# A minibinder against a DUF87 domain-containing protein

The starting design is an 84-residue minibinder that lays its first helix across a largely hydrophobic face of its target, a DUF87 domain-containing protein from Thermoprotei. All structures and binding outcomes here are computed predictions, with no measured affinities behind them.

Target sequence, possibly a single domain of the protein: MLKSFKILIIGDVRRGKTTLTSKLVDVLAQLCGEDRITVLDFAPDYGGVGSRVSIRSKVRILRPEGLKAPRLMARNCSELWDYVRVNRSLTEEALRKYMSDPTPVLVINDLSIHLHTGDLSLLLKVMELPVLFIANSYYGDTLRDDCGLSDIERKTVEELMSRVDYIWRL

Starting design: NDGYPYEAGGYKFKTKADVEKYEELDNKAQEAAIKYVSAMYKKFAKGDDDDEEEDKEIAKLKKEADDARAELDDFLSKNALKAN

Predicted structure:
């Protein structure tokens, strides 16, 4: 019977989280086969700050269109929370699609985009699956706001850190 | 050109040599961690928890990854300029 193993890669912008994640996917694809891996790519490609995965392997990639970078794009708190809500709807759709057809390996790039609401309930259901779980998340001081988002994000990432088997801080 | 400060990995350094050392230590840390995760995947895929040699190898790889990260962190604490 398969058990789970959960890895969380954390760090500030440009610490190499996405590059490391992409390398891990390519290594794992060689070990287990491309059809046994799903990548959920939540990175908004805005202003060169967010980085989407760059993977040679032909694995299933779920990359929602329309993801926003709330702290970089919003002109005020109302707009910031609108972007968080748009992002949450998109990331939840991807997570539910994964749950309907899971693979033994799940990789999530830029998980913090999902975490901006502070609600871990859907993610924790996904993490109960008997899979190898690898996710990277922003955890730093560079992205800021006066709307409370950064505080929620930090608290939520710290809560998630207690639910994984290995924390890889870059 | 001799741009001061030099930058890598979101850190700033006084010298090009520091950037080169950072990149060396960062690559070493990444390689060690990839080896550890690969070994954990192989154990996970087998579902076998009674392989003493495999468990010893996994423990060795975890220590090597932790040590490589610690070496990089020590270098950063001594040589990285304050980021803010």
């Amino acid at each position: 019977m398969l058990k789970s193993f959960k890895i969380l890669i954390i760090g500030d912008v440009r610490r190499g989280k996405t590059t490391l994640t992409s390398k891990l996917v390519d290594v794992l694809a060689q070990l287990c086969g491309e059809d046994r891996i799903t990548v959920l790519d939540f990175a908004p490609d805005y202003g060169g700050v967010g980085s989407r995965v760059s993977i040679r392997s032909k694995v299933r990639i779920l990359r929602p269109e329309g993801l926003k970078a709330p702290r970089l794009m919003a002109r005020n708190c109302s707009e910031l929370w609108d972007y968080v809500r748009v992002n949450r709807s998109l990331t939840e759709e991807a997570l539910r699609k994964y749950m309907s057809d899971p693979t033994p390996v799940l990789v999530i790039n830029d998980l913090s985009i999902h975490l901006h609401t502070g609600d871990l309930s859907l993610l924790l259901k996904v993490m109960e699956l008997p899979v190898l779980f690898i996710a990277n998340s922003y955890y730093g001081d560079t992205l800021r706001d006066d709307c409370g988002l950064s505080d929620i994000e930090r608290k939520t990432v710290e809560e998630l850190m207690s639910r994984v088997d290995y924390i890889w801080r870059l | 050109n001799d741009g001061y400060p030099y930058e890598a990995g979101g850190y700033k350094f006084k010298t090009k040599a520091d950037v080169e050392k950072y990149e060396e230590l960062d690559n070493k840390a990444q390689e060690a961690a990839i080896k550890y995760v690969s070994a954990m995947y192989k154990k996970f895929a087998k579902g076998d928890d009674d392989d003493e040699e495999e468990d010893k190898e996994i423990a060795k790889l975890k220590k090597e990854a932790d040590d490589a990260r610690a070496e990089l962190d020590d270098f950063l604490s001594k040589n990285a300029l304050k980021a803010n």

Along binder helix 1, Gln30 hydrogen-bonds to target Lys23, while Ala33, Ile34, Tyr36, Val37, Met40, Tyr41 and Phe44 rest against the target's helices, strands and loops. From helix 2, Lys62 and Asp66 meet target Tyr166, and Arg69 meets target Leu170. The binder's Gly9 backbone and Tyr11 both hydrogen-bond to target Arg15.

Each round makes one change to the baseline, the best design so far, and is judged against it.

## The two binder helices

Round 1 changes Tyr41 to Lys, giving a far poorer predicted binder. On helix 1, Tyr41 sits among target Leu28, Leu31, Cys32, Val105 and Leu132. With lysine there, the binder has no reliable placement on the target. The likely cause is that a broad ring gives way to a charged group, which is costly to bury among nonpolar side chains. Tyr41 stays.

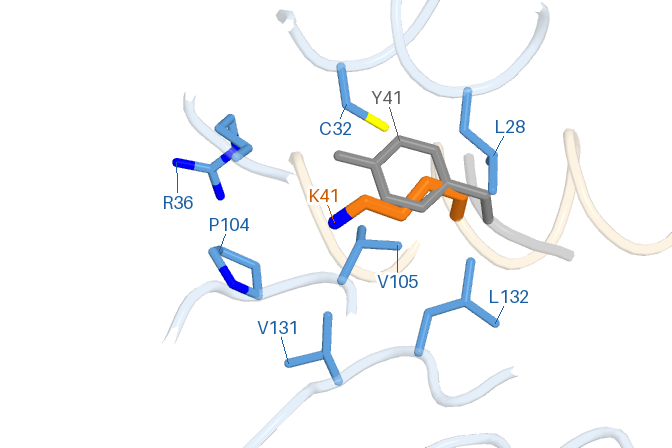
Tyr41 to Lys, with the old side chain in gray, the new one in orange and target residues in blue, including Leu28, Cys32, Val105 and Leu132. These views use one predicted model apiece and draw its polar contacts as dashes; the text goes by what most predictions agree on, which may be fewer bonds.

In round 2, Tyr36 to Phe also makes a far poorer predicted binder and is dropped. Tyr36, on helix 1, lies against target Tyr166, and the variant's position is too uncertain for contacts to be read. Phenylalanine keeps the ring and lacks only the hydroxyl, which has no identified hydrogen bond to the target, so the contacts do not explain the loss.

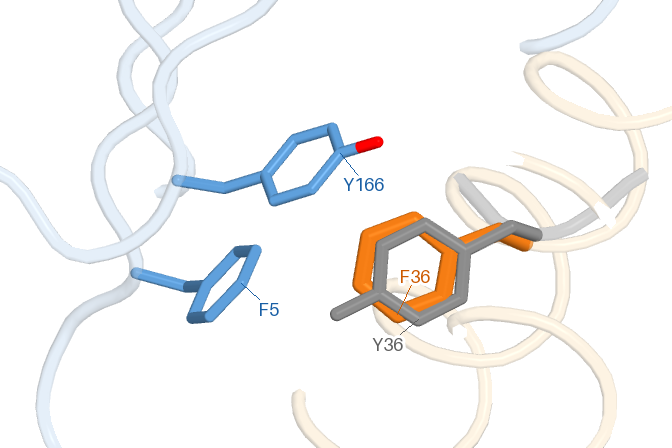
Tyr36 to Phe, beside target Phe5 and Tyr166.

Round 3 takes Glu64 to Lys, and the result is a comparable predicted binder. Neither side chain keeps up a contact with the target from this helix 2 position, which probably explains why even reversing the charge matters little. The baseline is unchanged.

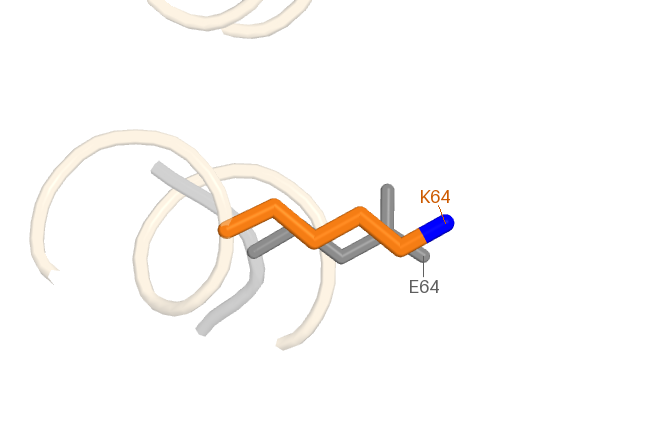
Glu64 to Lys, with no target residue near enough to be drawn.

## The Phe44 patch and the glycine loop

With Phe44 to Asp in round 4, the design is a much poorer predicted binder. Phe44, on helix 1, covers a patch formed by target Leu2, Lys3, Ser4, Pro130, Val131 and Leu132. The aspartate variant cannot be placed with confidence. A short, charged side chain that favors water is presumably a poor cover for this surface, and the change is discarded.

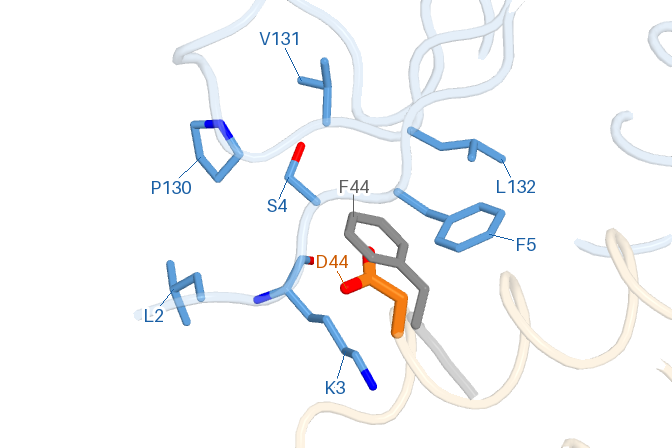
Phe44 to Asp, among target Leu2 to Phe5 and Pro130 to Leu132.

Round 5 changes Gly10 to Asp and yields a far poorer predicted binder. This loop glycine only grazes target Arg14 and Arg15. An acid might seem a natural partner for those arginines, yet no dependable bound arrangement emerges. The loop may need glycine's backbone freedom or small size, though the sparse contacts cannot settle this. The starting design remains the baseline.

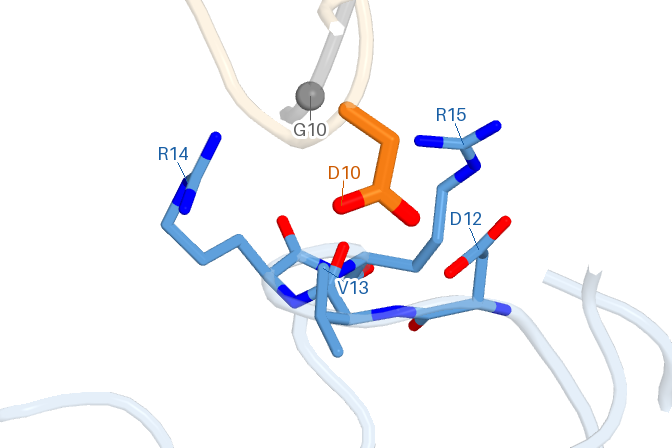
Gly10 to Asp, with the variant laid onto the earlier design's pose near target Asp12, Val13, Arg14 and Arg15.

In round 6, Phe44 to Met produces a better predicted binder. Methionine retains the contacts with target Leu2, Ser4, Val131 and Leu132, gives up Lys3 and Pro130, and reaches Phe5. Taken with the aspartate result, this suggests that the patch needs nonpolar bulk, and that a flexible chain fits it better than a rigid ring. Met44 enters the baseline.

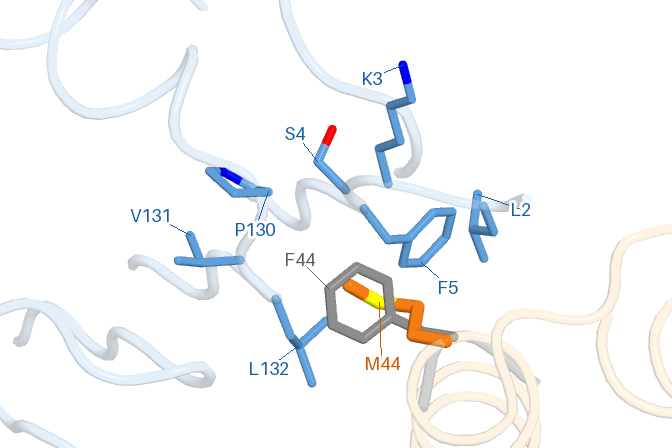
Phe44 to Met, with surrounding target residues including Leu2, Ser4, Phe5, Val131 and Leu132.

## Contacts with target Leu2, Tyr166 and Arg15

Round 7, Lys43 to Arg, leaves the design about as good a predicted binder as before. The helix 1 lysine rests on target Leu2, whereas arginine only brushes it, and the hydrogen bond from binder Gly9 to target Arg15 disappears. Both side chains are long and positive, and neither contact appears to count for much. Lys43 is retained.

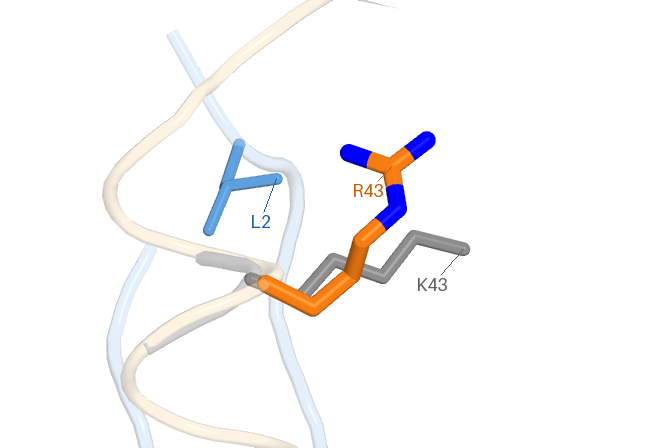
Lys43 to Arg, next to target Leu2.

Round 8 tries Tyr36 to Phe on the baseline that now carries Met44, and gives a similar predicted binder. Either ring contacts target Phe5 and Tyr166, although the variant loses the bond between binder Gly9 and target Arg15. Tyr36 stays, but its hydroxyl looks dispensable here, in sharp contrast to round 2. Perhaps Met44 seats the helix more securely. Whatever the cause, the same change can fare very differently in two nearly identical designs.

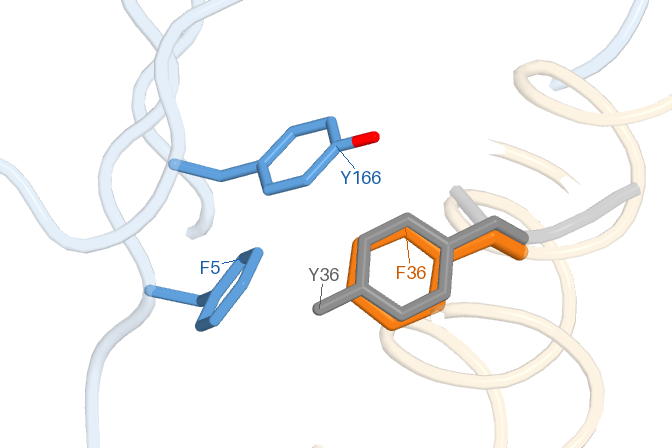
Tyr36 to Phe in the Met44 design, shown with target Phe5 and Tyr166.

Changing Tyr11 to Asn in round 9 gives a roughly equivalent predicted binder. From strand 2, tyrosine both lies against target Arg15 and hydrogen-bonds to it, while the shorter asparagine makes no lasting contact. Binder Gly9 loses its bond too, but Gln30 gains packing against target Lys23, and binder Val37 against target Leu28. Either these gains compensate or the Arg15 contacts contribute little. The baseline keeps Tyr11.

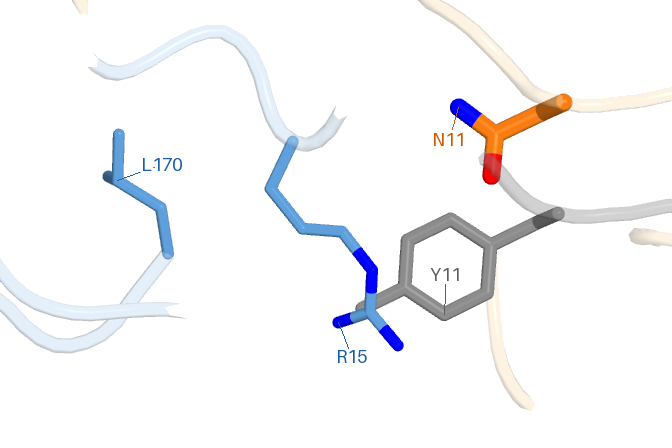
Tyr11 to Asn, with target Arg15 and Leu170.

## Around target Trp168

Round 10 changes Arg69 to Lys, and the variant is a better predicted binder. On helix 2, arginine leans on target Leu170. Lysine instead lies against target Trp168 and hydrogen-bonds to the backbone of target Arg169. Elsewhere, binder Ala29 meets target Trp168 and binder Lys42 meets target Leu31, while Gly9 lets go of target Arg15. Lysine plausibly suits this spot because its slender carbon chain can rest on the indole ring while its amine reaches a backbone carbonyl. Lys69 is carried forward.

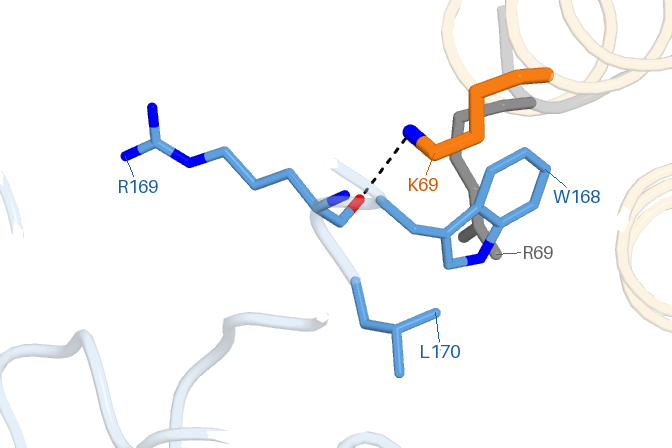
Arg69 to Lys, alongside target Trp168, Arg169 and Leu170.

Ala33 to Val, in round 11, makes a better predicted binder again. Alanine on helix 1 touches target Trp168, and valine keeps that contact while extending to target Leu20. Binder Val37 trades target Ile7 for Leu132, binder Ala65 gains target Trp168, and binder Asp49 loses target Met1. Valine's two extra methyl groups probably fill spare hydrophobic space, although the surrounding adjustments may help as well. Val33 joins the baseline.

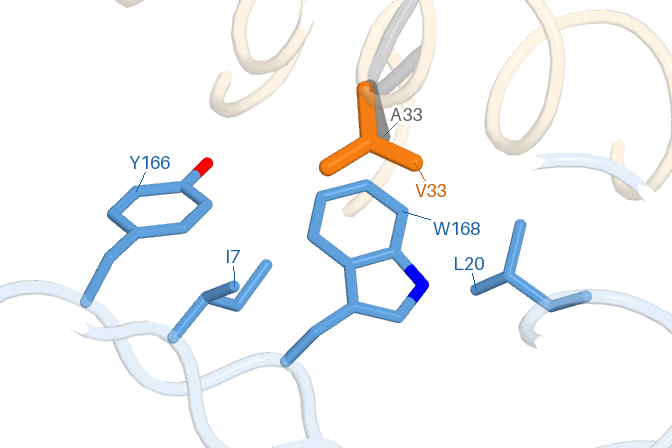
Ala33 to Val, amid target Ile7, Leu20, Tyr166 and Trp168.

## The binder loops and the flanks of helix 1

Round 12 changes Lys82 to Pro, giving a predicted binder on a par with the baseline. This loop lysine lies near target Arg15, another positive charge, whereas proline has no persistent target contact. Removing the like charge brings no clear benefit, perhaps because water already screens the repulsion. The change is not adopted.

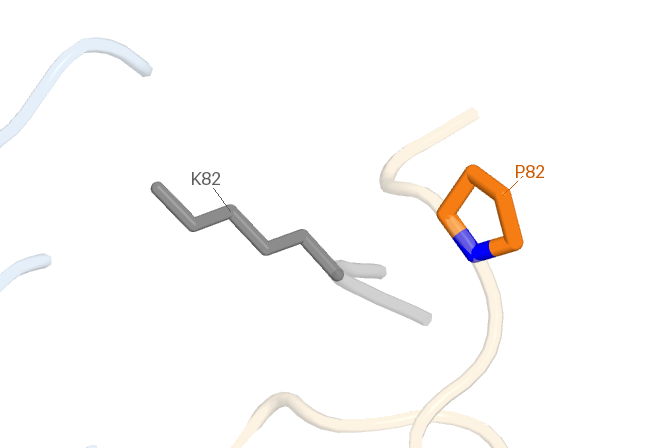
Lys82 to Pro, with the old binder laid onto the new pose and no target residue close enough to show.

After Ser38 to Met in round 13, the design is neither a clearly better nor a clearly poorer predicted binder. Serine on helix 1 scarcely reaches target Val27, Leu28 and Leu31. Methionine settles against Val27 and Leu31, and a hydrogen bond forms between the backbones of binder Gly10 and target Arg14. The contacts do not explain why these additions bring no gain. Ser38 remains.

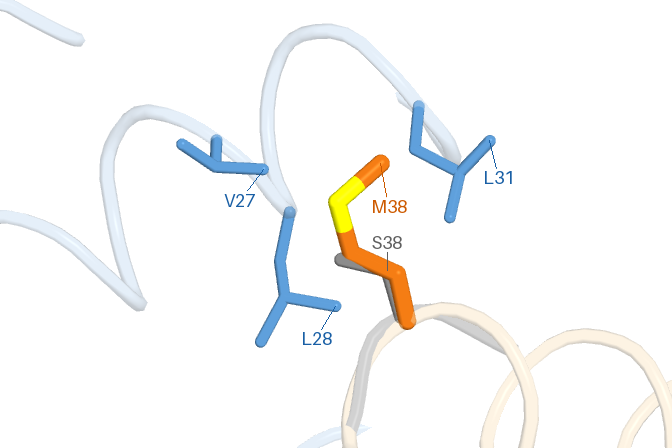
Ser38 to Met, facing target Val27, Leu28 and Leu31.

In round 14, Gly9 to Ala results in much the same predicted binder. In this baseline the loop glycine merely skims target Arg14 and Arg15. Alanine restores the backbone hydrogen bond to Arg15, while binder Met40 and Asp48 pick up target Leu2 and Met1, respectively. The bond has now been both lost and regained with little effect, which suggests it is a minor contributor. Gly9 is kept.

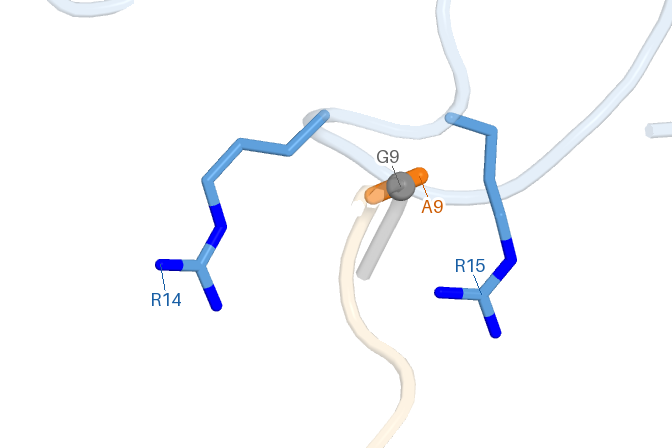
Gly9 to Ala, near target Arg14 and Arg15.

Round 15 changes Ala29 to Trp and produces a far poorer predicted binder. Alanine on helix 1 touches target Trp168, and tryptophan spreads onto target Leu20 and Leu170 as well. Binder Tyr36 gains target Trp168, and binder Val37 moves from target Leu132 to Ile7 and Leu28, but binder Ile34 loses target Leu20 and Leu24. A reasonable inference is that the large ring wins its contacts by displacing the helix from a better fit. Ala29 stays.

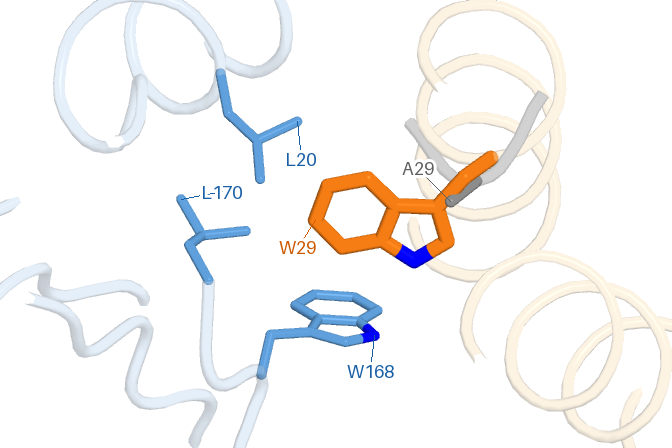
Ala29 to Trp, against target Leu20, Trp168 and Leu170.

## The interface as a whole

The best design is the one from round 11, combining Phe44 to Met, Arg69 to Lys and Ala33 to Val. It is a far better predicted binder than the starting design, and its interface is modelled with confidence.

Final design: NDGYPYEAGGYKFKTKADVEKYEELDNKAQEAVIKYVSAMYKKMAKGDDDDEEEDKEIAKLKKEADDAKAELDDFLSKNALKAN

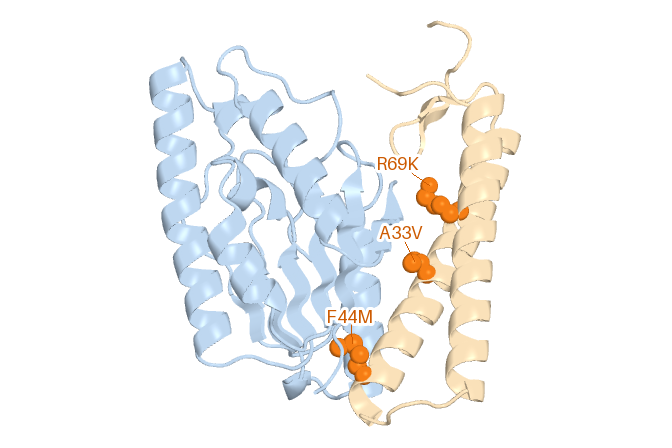
The whole final complex, with the target in pale blue, the binder in pale orange and the side chains that differ from the start as orange spheres.

The predictions favor a binder whose first helix fits the target's hydrophobic face with side chains of well-matched size. That means tyrosine at position 41 against target Leu28, Cys32, Val105 and Leu132, flexible methionine at 44 near target Phe5 and Val131, valine at 33 between target Leu20 and Trp168, and small alanine at 29. Binder position 36 presents an aromatic ring to target Phe5 and Tyr166, with tyrosine the safer choice. On helix 2, lysine is preferred to arginine at 69, where it combines packing on target Trp168 with a hydrogen bond to the target backbone.

The changes tried at binder positions 9, 11, 38, 43, 64 and 82 make little difference to predicted binding, even where they add or remove contacts. What the predictions disfavor is charge in the hydrophobic sites at 41 and 44, aspartate in place of Gly10, and a side chain as bulky as tryptophan at 29.